# Nanobody mutations against an HPr domain-containing protein

The target is an HPr domain-containing protein from Propionispora.

Target sequence: MTRRSVEIISKNSLHPRRAAVFARAAGHFKCEIAVINGDYRVDGKSILGLISLEPQQGARIIIETDGEDEVRAVETLAKILEGQQI

Starting nanobody, numbered sequentially rather than by an antibody scheme: QVQLVESGGGLVQAGGSLRLSCAASGSTSGIYGMGWYRQAPGKQREVVATSRDDGRIYYADSVKGRFTISRDNDKNTVDLQMNNLKPEDTADYYCRAEVYIAGYRSRIYWGQGTQVTVSS

Here is the predicted structure of the unmutated complex.
Amino acid sequence: MTRRSVEIISKNSLHPRRAAVFARAAGHFKCEIAVINGDYRVDGKSILGLISLEPQQGARIIIETDGEDEVRAVETLAKILEGQQI
Amino acid sequence: QVQLVESGGGLVQAGGSLRLSCAASGSTSGIYGMGWYRQAPGKQREVVATSRDDGRIYYADSVKGRFTISRDNDKNTVDLQMNNLKPEDTADYYCRAEVYIAGYRSRIYWGQGTQVTVSS
Repeated sequence: MTRRSVEIISKNSLHPRRAAVFARAAGHFKCEIAVINGDYRVDGKSILGLISLEPQQGARIIIETDGEDEVRAVETLAKILEGQQI
Repeated sequence: QVQLVESGGGLVQAGGSLRLSCAASGSTSGIYGMGWYRQAPGKQREVVATSRDDGRIYYADSVKGRFTISRDNDKNTVDLQMNNLKPEDTADYYCRAEVYIAGYRSRIYWGQGTQVTVSS
């Protein structure tokens, strides 16, 4: 299991279009993918889950990956989330 | 709501053993995973071991072969047997539970932690 923390600069980082991009990328990996905001954990392959997180500006989002491709998954998804900060 | 109470922390010499226990109470029927995390001074909280309802168990590389996680679903407890302890294992140890809410969402609960100090 691998964990990565990403700071949210923009509250729009997981609006529906960006959530769809993230979920589509996550769906290419075999590992389990969780996205955590505070006390709530969602399936990172679920667009509805990602939209429901509604992270505040400055929140630290955690990506947890667990499986054979977990390292590649966490690296790819962290970069996607970081690139969606604008 | 779920409440987690840890016990079993303390001071132990290197090479010694401790057993941590975590009991869950409240709305426990939705718990699908429990585990142990730790945080050393000046470091980020890291996973130590996890146990899921489907029988999957995870150990961090640093504790493999020395630590054993066990779970009693009837009592809603998770224990961590820590053998051959090293000074590097010194940390606050936290119990974590994951409770299912919906098909894409769950909630995380944390205990207040128990201190483990391993002296050389």

All structures and binding effects described here are computed predictions, not measurements.

## 1. Y58R and Y100R

In the starting binder, the first baseline, CDR2 residue Tyr58 rests against target Met1, while Tyr100 in CDR3 has no lasting target contact. The predicted effect of Y58R with Y100R on binding is favorable, and the mutant becomes the baseline. Arg58 forms a salt bridge with target Asp66, whereas Arg100 remains unengaged. The new charge pair is the likelier cause, although neither mutation is tested alone.

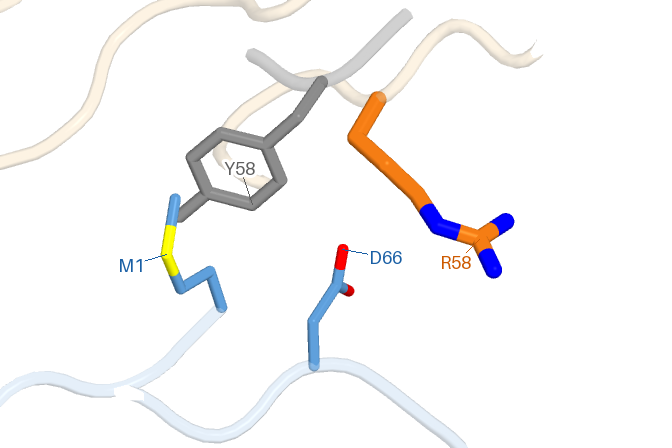
Y58R with target Met1 and Asp66, showing the old side chain in gray, the new one in orange and target residues in blue. Throughout, dashed lines are the polar contacts of just the one model drawn; a bond that most other predictions lack is treated as absent in the text.

## 2. R58K and I108D

R58K replaces the partner of target Asp66. I108D replaces a CDR3 residue that lies against target Ile36 and Arg41 and shares a backbone hydrogen bond with Asp39. Together, they appear to disfavor predicted binding strongly, and the baseline stands. The complex cannot be modelled reliably, so no new contacts can be assigned. Lysine conserves the charge, making the carboxylate near target Ile36 and Asp39 the more plausible culprit.

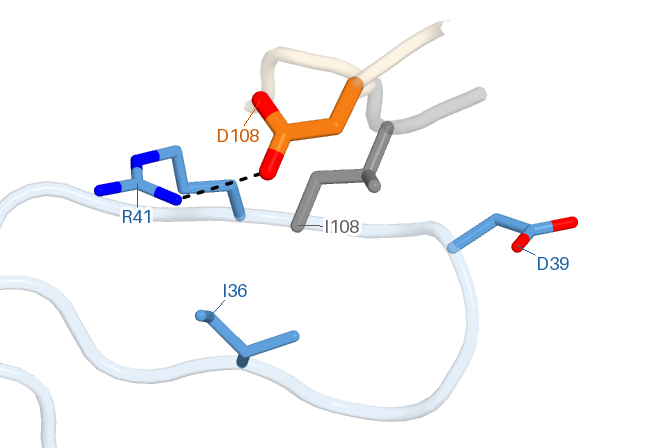
I108D with target Ile36, Asp39 and Arg41.

## 3. E98D

Glu98 in CDR3 forms a salt bridge with target Arg41 but also sits near the like-charged Glu64. With E98D applied, modelled binding is enhanced, and the mutation is carried forward. Asp98 only grazes target Arg41 and is no longer close to Glu64. The shorter side chain may relieve enough repulsion to outweigh the diminished Arg41 contact.

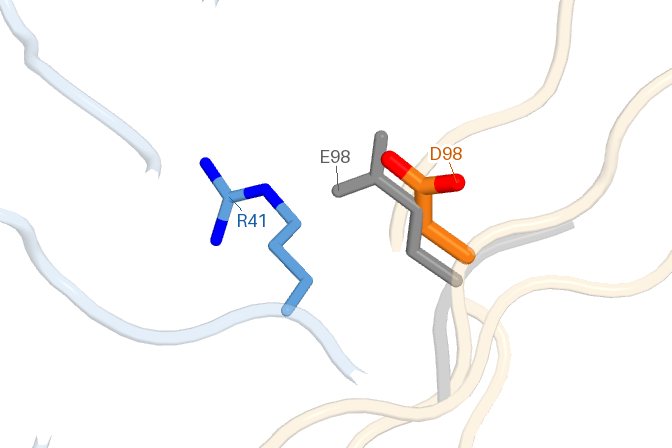
E98D with target Arg41.

## 4. R58Y and R105I

R58Y reverts the residue bridging to target Asp66, while R105I replaces a CDR3 arginine lying across target Tyr40 and Val42. Once both are introduced, the binder is expected to bind more loosely, so neither is kept. Tyr58 returns to target Met1, hydrogen-bonding to its backbone, and binder framework residue Tyr37 loses its Met1 contact. Ile105 retains both neighbors, which points tentatively to the missing Asp66 salt bridge.

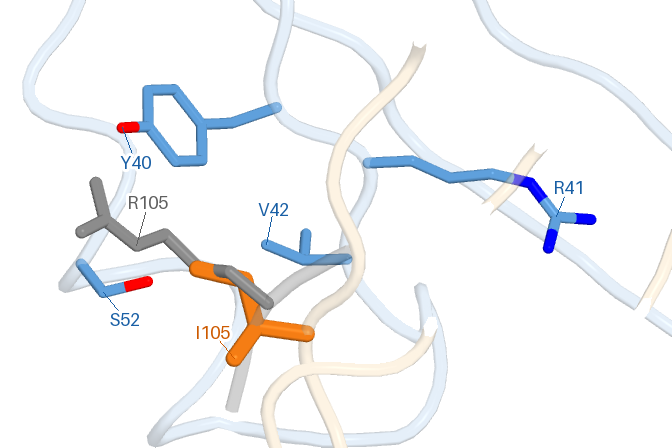
R105I with target Tyr40, Arg41, Val42 and Ser52.

## 5. I101V and S106I

In CDR3, Ile101 leans on target Tyr40, and Ser106 pairs backbone to backbone with target Arg41. Should I101V and S106I be made, recognition is predicted to deteriorate, leaving the baseline in place. Ile106 keeps the backbone bond and adds packing against Arg41, but binder Tyr32 in CDR1 loses its hydrogen bond to that arginine. The shorter Val101 scarcely reaches target Tyr40. Either loss could contribute.

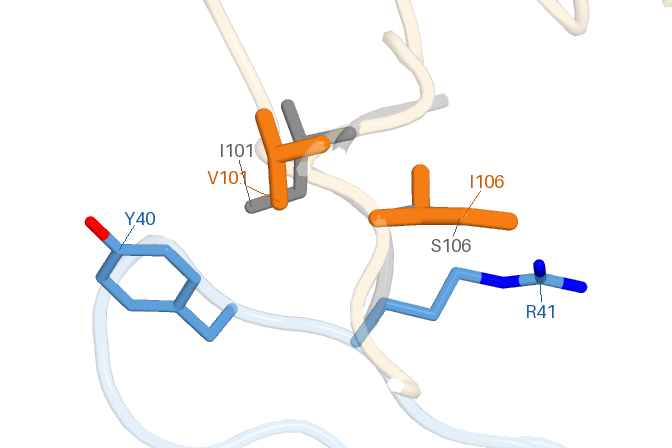
S106I and I101V with target Tyr40 and Arg41.

## 6. R96G and R105F

Arg96 in CDR3 bridges to target Glu64 despite the nearby positive charges of target Arg3 and Arg41. Arg105 covers target Tyr40 and Val42. R96G with R105F hurts predicted binding and is not retained. Phe105 keeps both contacts, but Gly96 makes none. Binder Tyr32 and Tyr37 lose their contacts, while Val47 reaches target Arg3 and Trp110 hydrogen-bonds to target Asp39. Losing the Glu64 bridge may cost more than removing the repulsion saves.

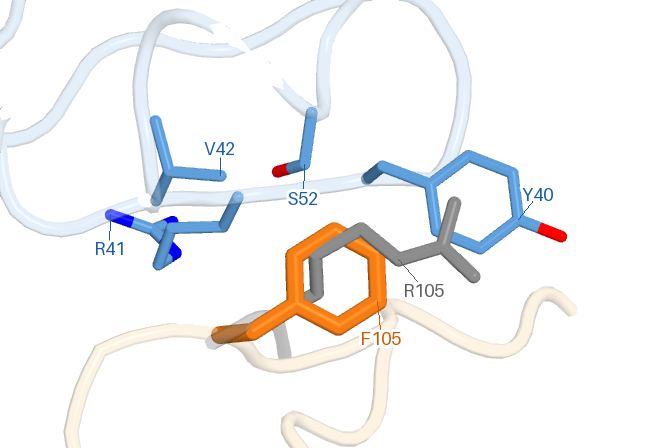
R105F with target Tyr40, Arg41, Val42 and Ser52.

## 7. R96E and S106D

R96E reverses the charge facing target Glu64, Arg3 and Arg41, and S106D adds an acid at the backbone pairing with Arg41. The computed effect on binding is unfavorable, and the baseline is unchanged. Glu96 bridges to target Arg41 instead of Glu64, while Asp106 preserves the backbone bond. Binder Tyr37 leaves target Met1 and Arg3 and replaces Tyr32 in hydrogen-bonding to Arg41. Again the Glu64 bridge may matter, though Asp106 could share responsibility.

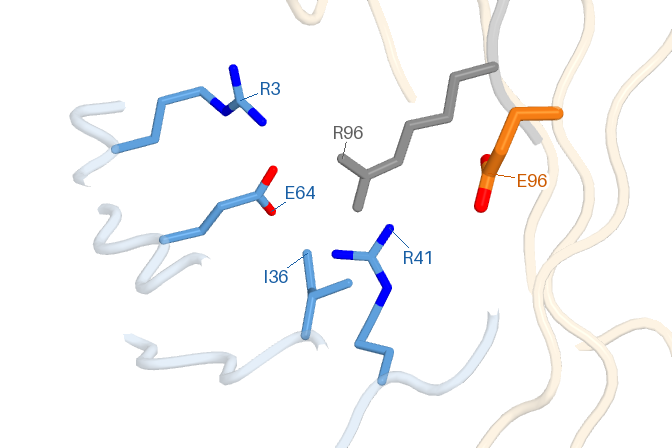
R96E with target Arg3, Ile36, Arg41 and Glu64.

## 8. A102V and R105M

Ala102 in CDR3 has no persistent target contact, and Arg105 lies over target Tyr40 and Val42. Taken together, A102V and R105M appear to favor binding in the model, and this mutant becomes the baseline. Val102 stays unengaged and Met105 touches the same residues as arginine, so the contacts do not explain the gain. A flexible, uncharged side chain may suit this nonpolar patch, or valine may influence the loop's shape.

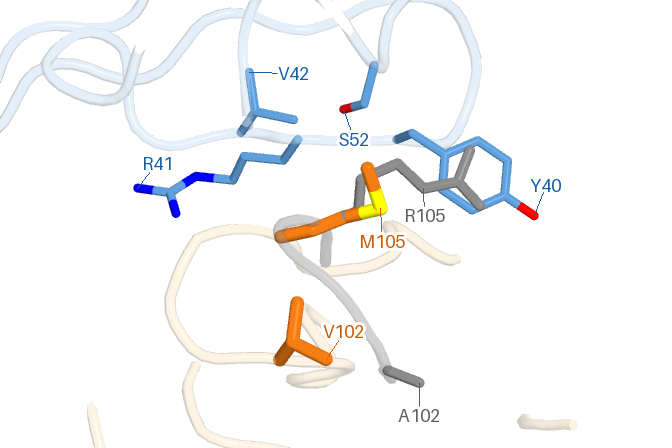
R105M and A102V with target Tyr40, Arg41, Val42 and Ser52.

## 9. S106Q

Ser106 engages target Arg41 through its backbone. With S106Q applied, predicted binding is roughly maintained, and the baseline keeps serine. Gln106 preserves the backbone bond and adds another hydrogen bond to Arg41, while binder Tyr32 loses its own. The exchange plausibly cancels out.

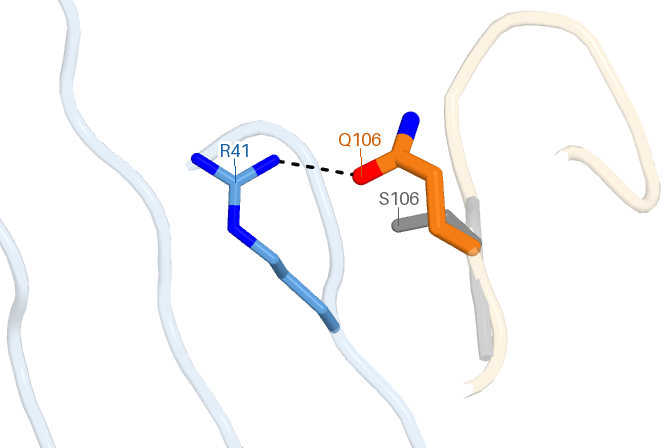
S106Q with target Arg41.

## 10. I108Q

Ile108 nestles against target Ile36, Asp39 and Arg41, with a backbone hydrogen bond to Asp39. Once I108Q is introduced, the binder is predicted to bind far more loosely, and the mutation is discarded. Gln108 keeps the backbone bond and the Ile36 contact but loses the other packing, and binder Tyr37 parts from target Arg3. This single mutation suggests that the site needs a largely nonpolar side chain, consistent with the I108D mutant.

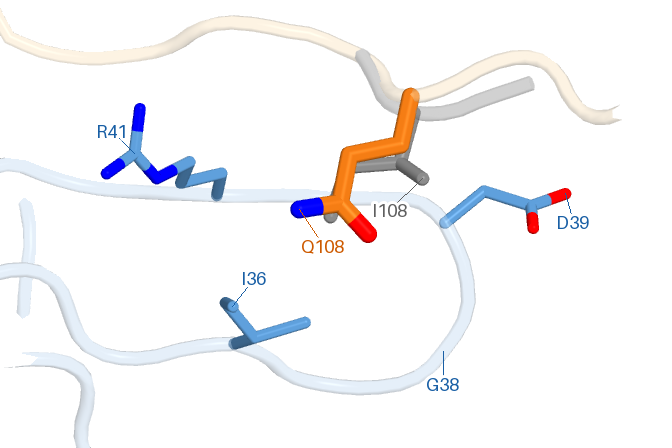
I108Q with target Ile36, Gly38, Asp39 and Arg41.

## 11. R107Y

Arg107 in CDR3 lies against target Asp39 and Tyr40 and forms a salt bridge with Asp39. Should R107Y be made, recognition is expected to continue essentially unaltered, so the baseline stays. Tyr107 touches both residues and replaces the salt bridge with a hydrogen bond. Packing plus a polar contact apparently suffices without a positive charge.

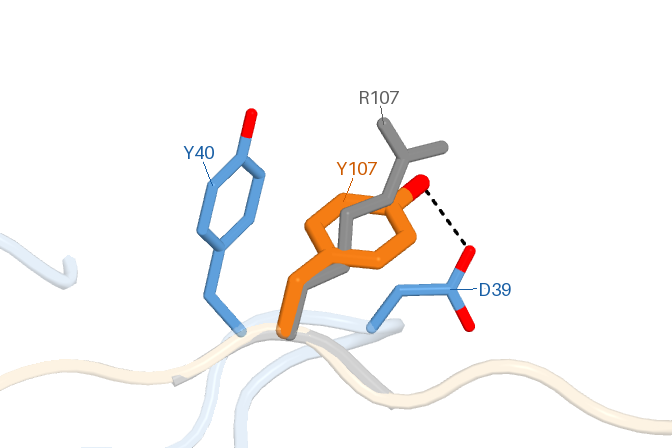
R107Y with target Asp39 and Tyr40.

## 12. R52N and Y104F

Arg52 in CDR2 bridges to target Glu32 while sitting near target Arg41. Tyr104 in CDR3 rests on the target's helical Leu48 and Gly49 and shares a backbone hydrogen bond with Asp43. R52N with Y104F impairs modelled binding and is dropped. Phe104 preserves these contacts, but Asn52 disengages, and binder Asp54 now lies near the like-charged target Glu32. The poorer charge balance around Glu32 is the likelier cause.

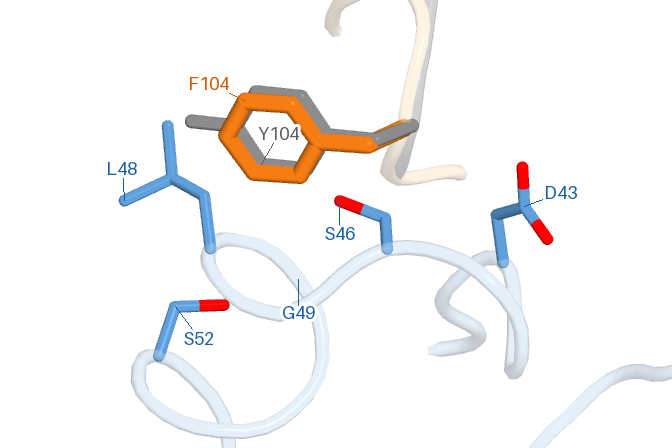
Y104F with target Asp43, Ser46, Leu48, Gly49 and Ser52.

## 13. Y104Q and M105N

Y104Q and M105N put amides where Tyr104 meets target Asp43, Leu48 and Gly49 and Met105 covers target Tyr40 and Val42. The predicted effect on binding is unfavorable, and the baseline holds. Gln104 leaves the helix and only brushes Asp43. Asn105 retains just Val42, and binder Arg107 also loses its Tyr40 contact. These polar side chains probably cover the nonpolar surfaces poorly.

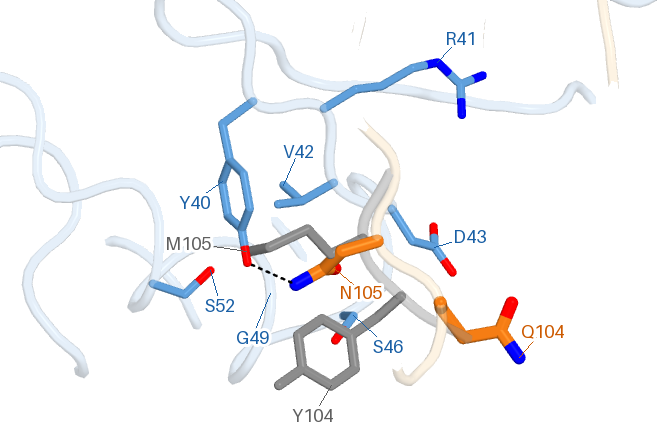
M105N and Y104Q with target Tyr40, Arg41, Val42, Asp43, Ser46, Gly49 and Ser52.

## 14. Y104D and I108L

Y104D removes the ring from target Leu48 and Gly49, while I108L reshapes the side chain against target Ile36, Asp39 and Arg41. Together, they appear to disfavor computed binding, and neither is carried forward. Leu108 keeps all of isoleucine's contacts. Asp104 holds the backbone bond to target Asp43 but abandons the helix to hydrogen-bond with Ser46. Binder Asp98 also loses the salt bridge it makes with target Arg41 in this baseline. The uncovered helix is a plausible cause.

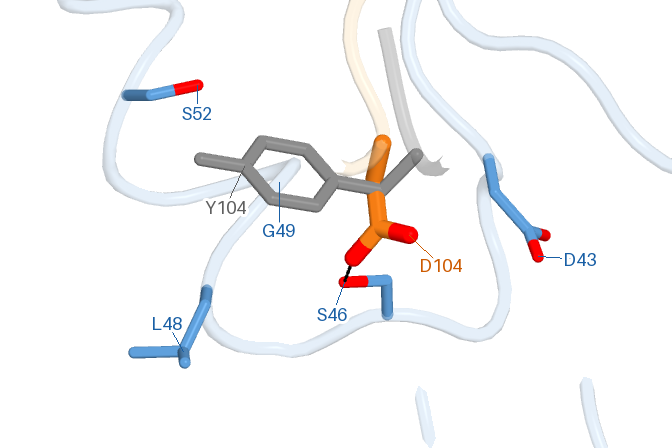
Y104D with target Asp43, Ser46, Leu48, Gly49 and Ser52.

## 15. I108Y

Ile108 contacts target Ile36, Asp39 and Arg41. With I108Y applied, predicted binding is about the same, and isoleucine is retained. Tyr108 gives up Ile36 but keeps the Asp39 backbone bond, lies against Asp39 and Arg41, and hydrogen-bonds to Arg41. Elsewhere, binder Met105 and Trp110 gain contacts while Tyr32, Tyr37 and Val47 lose some. The ring may supply packing that glutamine could not.

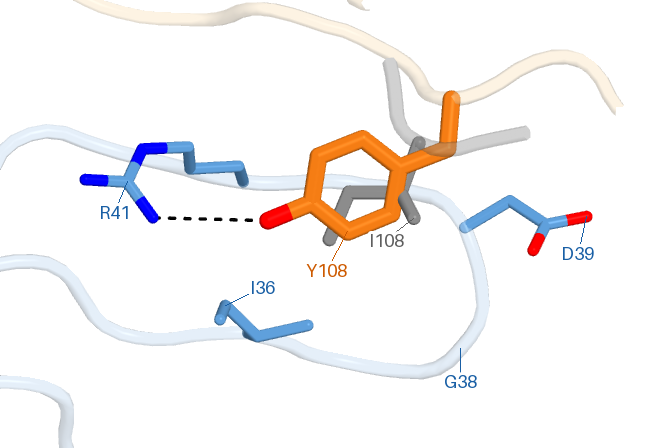
I108Y with target Ile36, Gly38, Asp39 and Arg41.

## 16. Y104I and S106A

Tyr104 covers target Leu48 and Gly49 and pairs with the Asp43 backbone, while Ser106 pairs with that of target Arg41. Once Y104I and S106A are introduced, the binder is expected to bind more loosely, so the baseline remains. Ala106 keeps its backbone bond and also rests against Arg41. Ile104 still touches the helix but loses the Asp43 bond, suggesting that hydrophobicity alone is insufficient here.

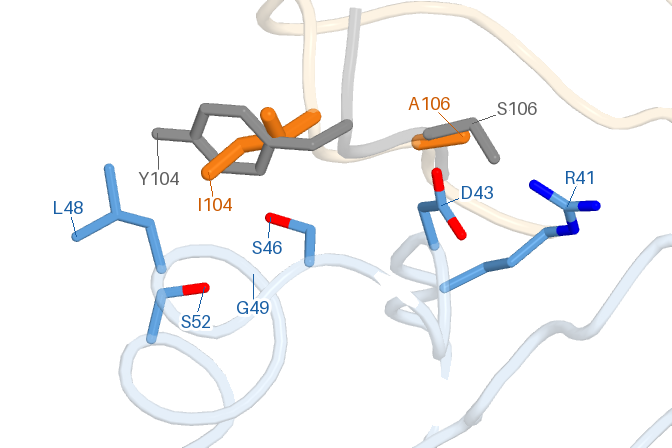
Y104I and S106A with target Arg41, Asp43, Ser46, Leu48, Gly49 and Ser52.

## Final design and target preferences

The best design is mutant 8, carrying Y58R, E98D, Y100R, A102V and R105M. It is predicted to bind far better than the starting nanobody, with a confidently modelled interface.

Final sequence: QVQLVESGGGLVQAGGSLRLSCAASGSTSGIYGMGWYRQAPGKQREVVATSRDDGRIRYADSVKGRFTISRDNDKNTVDLQMNNLKPEDTADYYCRADVRIVGYMSRIYWGQGTQVTVSS

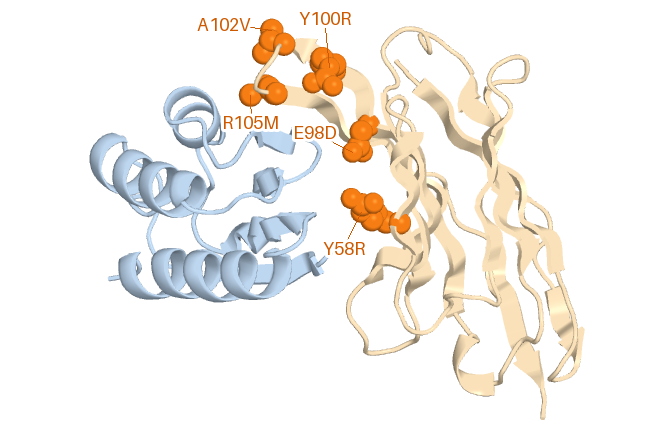
The final complex, with the target in pale blue, the binder in pale orange and side chains that differ from the start as orange spheres.

The predictions favor a CDR3 whose residues 104, 106 and 108 pair with the backbone of target Asp43, Arg41 and Asp39. Position 108 has the clearest side-chain preference, accepting isoleucine or tyrosine but not glutamine. Evidence from double mutants supports an aromatic ring at 104 against target Leu48 and Gly49, methionine at 105 over Tyr40 and Val42, and isoleucine at 101 beside Tyr40. Position 106 accepts serine or glutamine, and 107 accepts arginine or tyrosine.

Around this core, the favored design places binder Arg52, Arg56, Arg58 and Arg96 against target Glu32, Asp66 and Glu64, with the short Asp98 facing target Arg41. The predictions argue against giving up these salt bridges or placing amides or acids at 104 and 108, or asparagine at 105, although most of those changes are assessed only in pairs.